# Reading a nanobody interface, mutation by mutation

The surface this nanobody covers is built from beta strands and neighboring loops, with charged and hydrophobic side chains close together. It belongs to the target, a nuclear transport factor 2 family protein from Azospirillum. All structures and binding effects described here come from prediction rather than measurement.

Target: MWEQEQLALQCCERMSRRFYWLLDRHETDQILGMVHEACTWMRAGAPHTGHEAMRRIMDGRPRDVLGRHLVCNAVAGMTGPDEIEVTFDLLYQAAPKPAEPGGPALPQPARLLSGLDRYRREGGAWTLVFKEVPPLF

Starting nanobody: QVQLVESGGGLVQAGGSLRLSCAASGIISSSPSGAWYRQDPGKQRALVARISFLGITIYDDSVKGRFTISRDNAKNTVHLQMNSLKPEDTAVYYCNAIVSSKAPIYWGQGTQVTVSS

The two are predicted to dock like this:
């Protein structure tokens, strides 16, 4: 009981980190493998629901930018018998890709965002059902 | 199943205050999380304030210092205290009180806030 809850919390924290590892590498199919078919991703207050909507967001990201989303301070907690919420800080920095490998990068100022992911257990598996990551400031 | 009841909206003069409440049935969490969004005609909803299960709050820049989100765990309610209201705060406000077996999001009918100049 308690050990299973701790493992589930750690699993969901890892899933929140893995989302951005994959997002920065444009691994959309692997991301959708951990995302519930009815998941809602809130972007600028607008809901984007389902795998097709989320795929359009992820595939629409520019390829001429080098960027990293760093998930920091992730903390998971049980918010219901089959529900886990993960709260985290997200640091994002990006730059246009240099014209040549190894050339200078001119990054934009880093952005700090406040993330919230919600996971639900169905059939023994945890999947992402809600994501919202607005700017902290 | 989850039912959300928003209340506390109304008409108020600029500089006034309102307290919005969002009551959710079916919550089984001792530390509910929730959020308030606003909807302007012809626009997408926008996050106004959110409180996580840890009590971490985030606010839209336009309301920082004027609005306070809070929760009452005993009543499974999330509140938005709206002070120093401006005509720009006029909108329909929706809550999302989090914890539901149903994905993805349950929205209520909203509560109208109107701020006259």
């Amino acid at each position: 009981m308690w050990e299973q809850e701790q493992l589930a919390l750690q699993c969901c924290e890892r899933m929140s980190r893995r989302f951005y590892w994959l997002l920065d590498r444009h691994e959309t199919d692997q991301i959708l493998g951990m995302v519930h078919e009815a998941c809602t991703w809130m972007r600028a207050g607008a809901p984007h629901t389902g795998h097709e909507a989320m795929r359009r967001i992820m595939d629409g990201r520019p390829r001429d930018v080098l960027g990293r989303h760093l998930v920091c301070n992730a903390v998971a907690g049980m918010t219901g018998p089959d529900e886990i919420e993960v709260t985290f800080d997200l640091l994002y920095q990006a730059a246009p890709k240099p014209a040549e490998p190894g050339g200078p990068a001119l990054p934009q100022p880093a952005r700090l965002l406040s993330g919230l992911d919600r996971y639900r257990r169905e059939g023994g598996a945890w999947t992402l059902v809600f994501k919202e990551v607005p700017p902290l400031f | 199943q989850v039912q959300l009841v928003e209340s506390g909206g109304g008409l108020v003069q600029a500089g006034g205050s309102l307290r919005l409440s969002c009551a959710a049935s079916g919550i089984i969490s001792s530390s509910p999380s929730g959020a308030w969004y606003r909807q302007d005609p012809g626009k997408q909803r926008a996050l106004v304030a959110r409180i996580s299960f840890l009590g971490i709050t985030i606010y839209d820049d336009s309301v920082k210092g004027r609005f306070t989100i809070s929760r009452d765990n005993a009543k499974n309610t999330v509140h938005l205290q709206m002070n120093s209201l401006k005509p720009e705060d006029t909108a329909v406000y929706y809550c999302n009180a989090i914890v539901s077996s149903k994905a993805p999001i349950y929205w209520g009918q909203g509560t109208q806030v109107t701020v006259s100049s």

Numbering runs sequentially along each chain, without an antibody scheme. Mutations are always in the binder, and each variant is built on and compared with the best design so far.

## 1. Positions 53, 98 and 101

With F to L at position 53, I to L at 98 and S to G at 101, predicted binding is stronger. In CDR2, L53 gives up target V75 and A76 but keeps G77, T79 and a backbone hydrogen bond to E85. In CDR3, L98 reaches beyond target R118 to E83 and V129, which may help, while G101 preserves a backbone bond to target R120. All three carry forward.

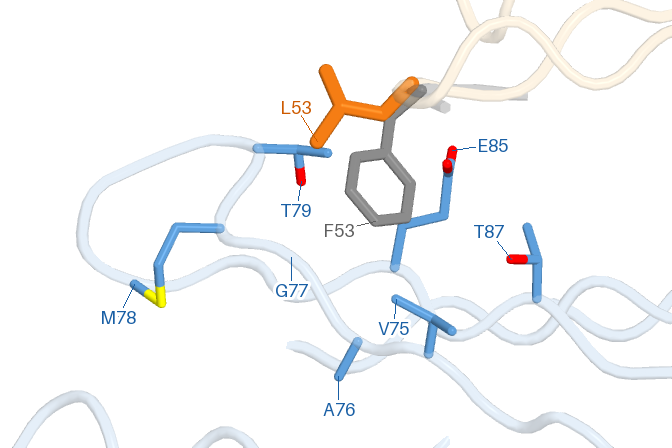
F to L at position 53 near target G77, T79 and E85, with the old side chain gray, the new one orange and target residues blue. Each close-up shows one of several predicted models, with close polar atoms joined by dashes; the description keeps to bonds found in a majority of the models.

## 2. Positions 28, 104 and 105

Changing I to L at position 28, P to I at 104 and I to T at 105 is computed to be highly unfavorable. The binder cannot be placed reliably. Position 28 had no lasting contact, so disturbed packing of P104 on target A38 and V129, or of I105 on target F130, may be responsible.

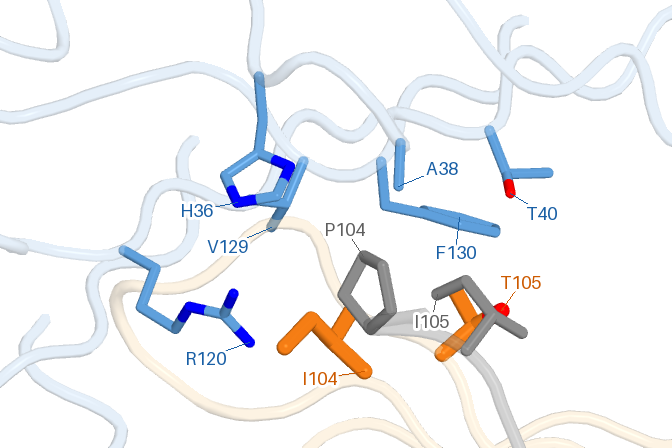
P to I at position 104 and I to T at 105, overlaid on the earlier pose near target A38, V129 and F130.

## 3. Positions 31, 53 and 98

S to P at position 31, L to I at 53 and L to P at 98 leave predicted binding about the same. Position 31 stays free, I53 sits much as leucine did, and P98 retains only target R118. New hydrogen bonds from binder S33 and N96 may offset the lost packing. The variant is not kept.

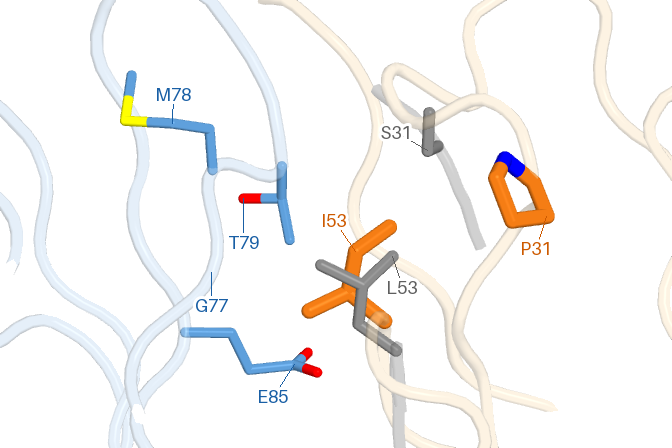
L to I at position 53 and S to P at 31, with target G77, T79 and E85.

## 4. Positions 50, 98 and 101

R to Y at position 50, L to D at 98 and G to Y at 101 give what is expected to be a much weaker binder. No dependable pose emerges. R50 formed a salt bridge with target E132 and lay against L116 and P134, and tyrosine cannot supply its charge. D98 also brings an acid near target E83.

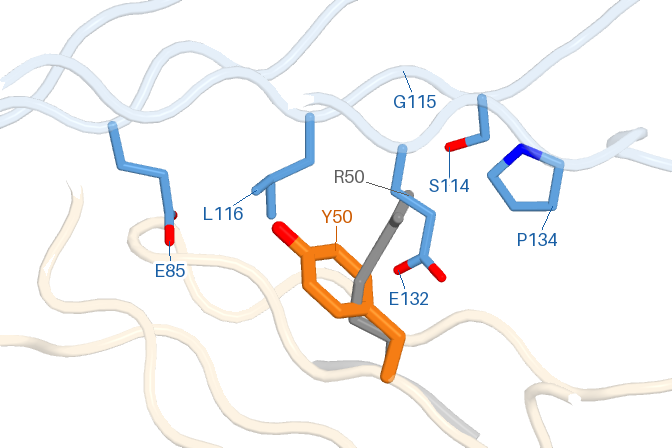
R to Y at position 50, overlaid on the earlier pose near target L116, E132 and P134.

## 5. Positions 50, 54 and 101

Combining R to Y at position 50, L to I at 54 and G to S at 101 makes predicted binding far weaker. Placement is again uncertain. Isoleucine resembles the leucine that touched target V75, and S101 was in the starting design, so suspicion falls on the missing arginine.

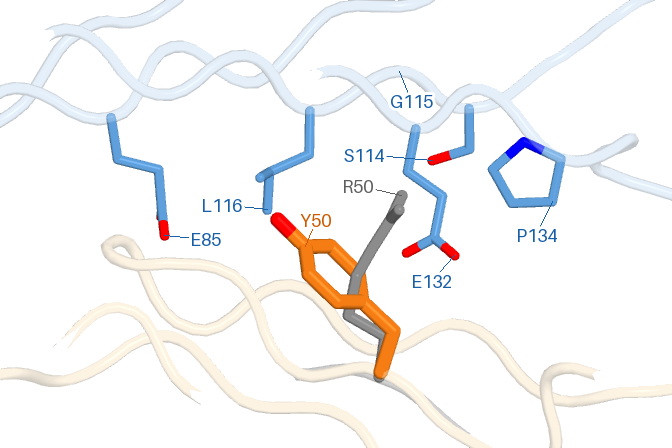
R to Y at position 50, superimposed on the earlier pose beside target S114 and E132.

## 6. Positions 50, 52 and 101

After R to N at position 50, S to T at 52 and G to E at 101, the nanobody is much less likely to bind, by the model. It finds no convincing pose. Short, neutral asparagine cannot replace the salt bridge to target E132, although crowding at 52 or the acid at 101 could contribute.

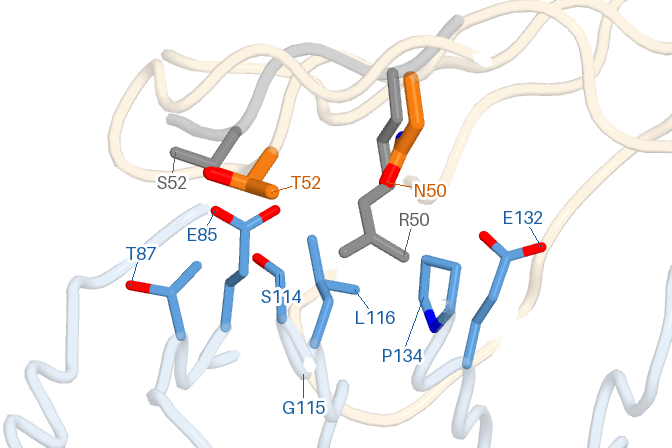
R to N at position 50 and S to T at 52, overlaid on the earlier pose near target E85, T87 and E132.

## 7. Positions 52, 98 and 100

S to N at position 52, L to K at 98 and S to E at 100 are computed to be strongly unfavorable. The binding geometry is unresolved. Both serines only grazed the target, whereas L98 rested against target R118, which might repel a lysine.

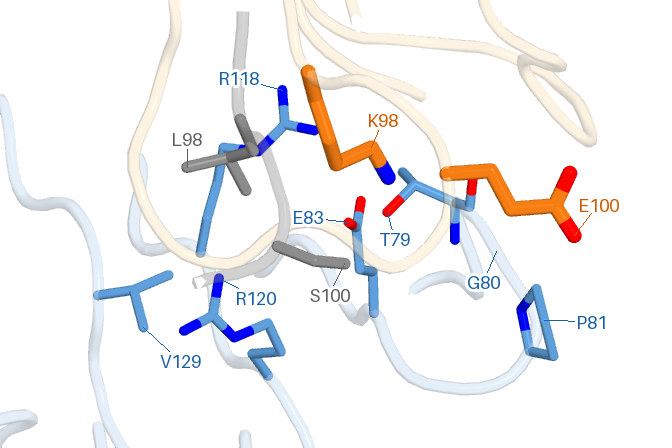
L to K at position 98 and S to E at 100, overlaid on the earlier pose near target E83, R118 and R120.

## 8. Positions 31, 52 and 98

With S to N at position 31, S to T at 52 and L to Q at 98, the modelled interaction gets much weaker. No trustworthy pose remains. Polar glutamine may suit leucine's site by target V129 poorly. Alternatively, position 52, beside target E85, T87 and L116, may lack room for anything larger than serine.

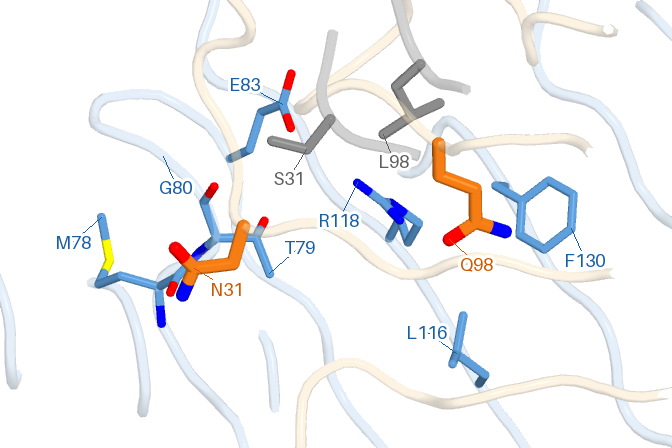
L to Q at position 98 and S to N at 31, overlaid on the earlier pose with target E83, R118 and F130.

## 9. Positions 28, 103 and 104

With I to T at position 28, A to I at 103 and P to E at 104, the modelled interaction gets much stronger. A103 only brushed target A38, but I103 nestles against H36, A38, R120 and V129. This added burial plausibly drives the gain, though it is not tested alone. Neither T28 nor E104 holds a contact.

The pose also shifts: binder S52 gains a hydrogen bond to target E85, and L53 reaches target R118. This becomes the best design so far.

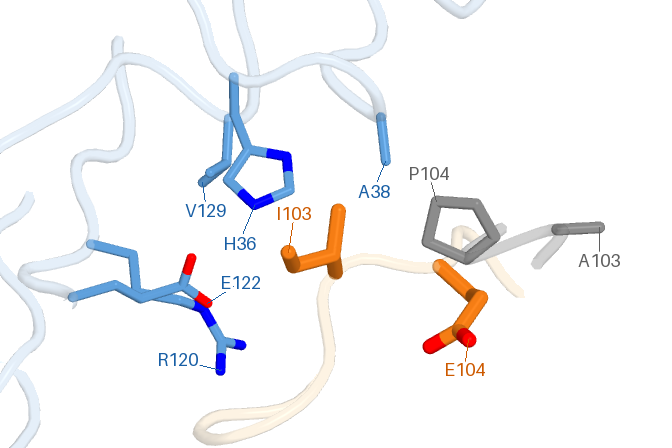
A to I at position 103 and P to E at 104 near target H36, A38, R120 and V129, with the old binder overlaid on the new pose.

## 10. Positions 53, 54 and 101

L to Y at position 53, L to A at 54 and G to S at 101 make predicted binding much weaker. Y53 gains a hydrogen bond to the backbone of target M78 but leaves R118. S101 bonds to target R120 instead of E83. Alanine gives up the packing of L54 on target G77, T79 and E85, a likely cost, and binder S52 loses its hydrogen bond.

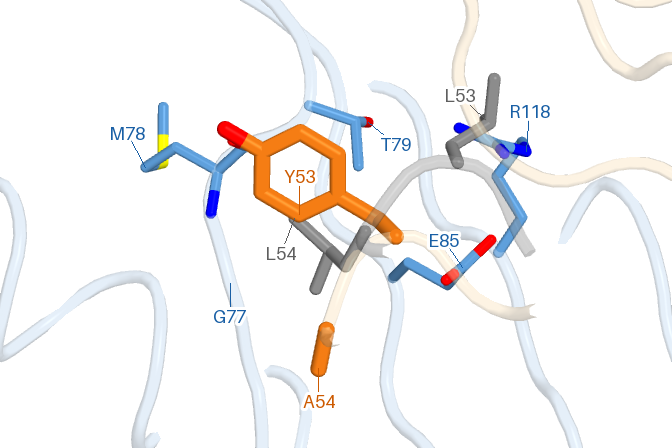
L to Y at position 53 and L to A at 54, near target G77, M78, T79 and E85.

## 11. Positions 53, 56 and 98

The variant with L to V at position 53, I to V at 56 and L to M at 98 is expected to be a weaker binder. M98 keeps leucine's partners, target R118 and F130, so the shortened CDR2 side chains look more responsible. V53 leaves target R118, V56 scarcely reaches T87, and binder L54 slips off target G77 and T79.

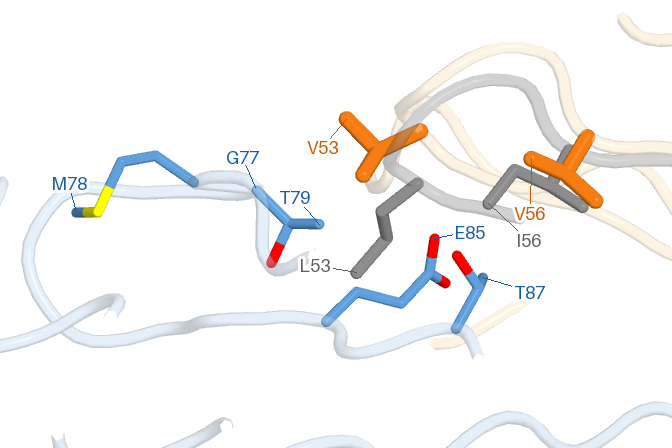
L to V at position 53 and I to V at 56 near target T79, E85 and T87, with the old binder overlaid on the new pose.

## 12. Positions 53, 98 and 105

L to Q at position 53, L to N at 98 and I to T at 105 are computed to be unfavorable. Q53 loses target R118, and T105 loses target M42. N98 keeps its neighbors, but all three mutations replace hydrocarbon with polar groups, which are probably costlier to bury.

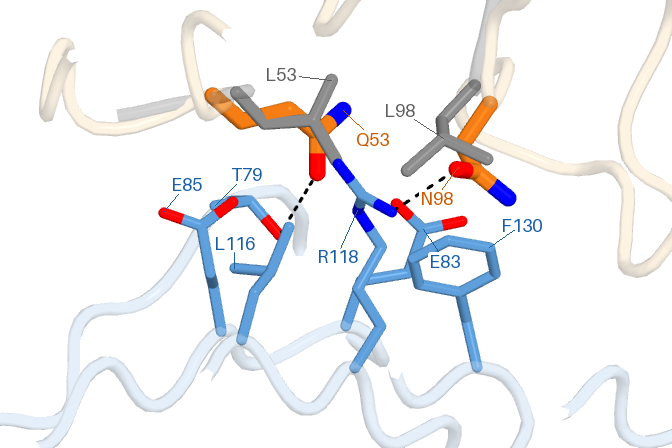
L to Q at position 53 and L to N at 98, near target T79, R118 and F130.

## 13. Positions 33, 99 and 105

S to G at position 33, V to I at 99 and I to L at 105 make the design more likely to bind, by the model. Position 33 remains out of contact, I99 keeps a backbone bond to target R118, and L105 retains target T40 and F130 while releasing M42. The contacts do not explain the gain. All three mutations are kept.

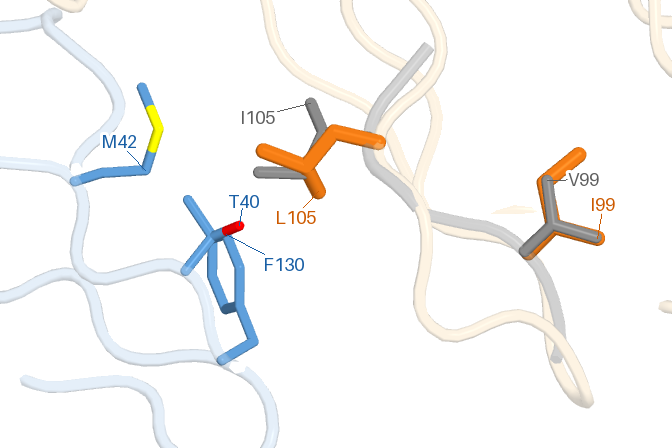
I to L at position 105 and V to I at 99, with target T40, M42 and F130.

## 14. Positions 54, 98 and 100

With L to M at position 54, L to I at 98 and S to I at 100, predicted binding is far weaker. S100 was hydrogen-bonded to target E83 and the T79 backbone, and isoleucine, lacking a hydroxyl, loses both bonds. M54 also leaves target T79, and I98 trades target F130 for R118, so the cost may be shared.

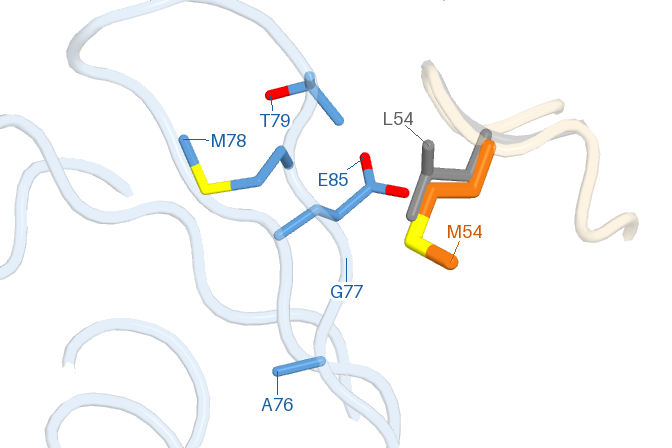
L to M at position 54, near target G77, T79 and E85.

## 15. Positions 29, 32 and 98

S to N at position 29, P to I at 32 and L to M at 98 are computed to be favorable. Neither CDR1 position holds a contact before or after. Flexible M98 spans target R118 and F130, where leucine now met only F130. That may help, but binder residues 54, 99 and 100 lose hydrogen bonds, and methionine also appeared in variant 11, so the cause is uncertain. These mutations are kept.

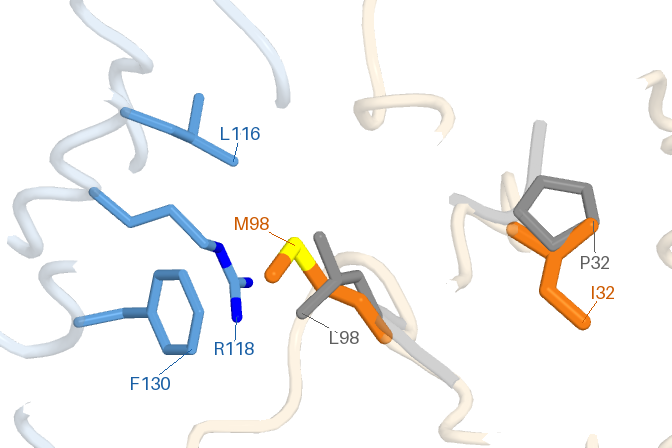
L to M at position 98 and P to I at 32, with target L116, R118 and F130.

## What the predictions favor

Variant 15 is the best design overall, with a confidently modelled interface and much stronger predicted binding than the start.

Final nanobody: QVQLVESGGGLVQAGGSLRLSCAASGITNSSIGGAWYRQDPGKQRALVARISLLGITIYDDSVKGRFTISRDNAKNTVHLQMNSLKPEDTAVYYCNAMISGKIELYWGQGTQVTVSS

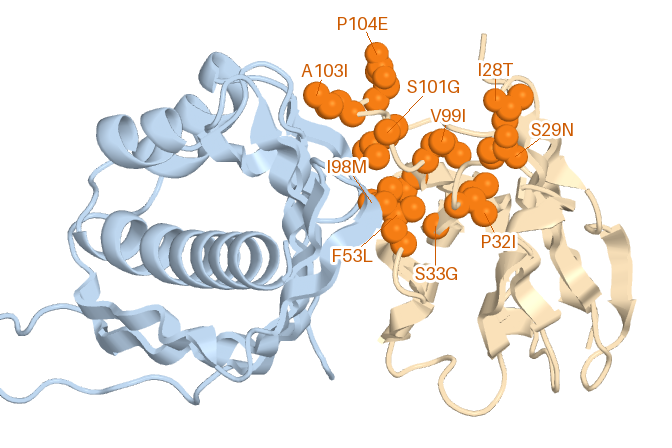
The final complex, with the target pale blue, the binder pale orange and side chains that differ from the start as orange spheres.

In CDR2, the predictions favor arginine at 50 to pair with target E132 and a small serine at 52 to bond with target E85. Leucines at 53 and 54 and isoleucine at 56 cover the target strands around T79 and T87.

In CDR3, they favor hydrophobic side chains: methionine or leucine at 98 near target R118 and F130, isoleucine at 103 against target H36, A38, R120 and V129, and leucine at 105 on target T40 and F130. Serine at 100 and glycine at 101 keep this loop compact near target E83. From the framework, Y37 and W107 rest on target M42, with Y37 also bonding to E132.

The predictions argue against replacing R50, enlarging S52, shortening the aliphatic CDR2 side chains to valine or alanine, and putting polar or charged residues at 98. Because the mutations came in groups, each preference remains an inference.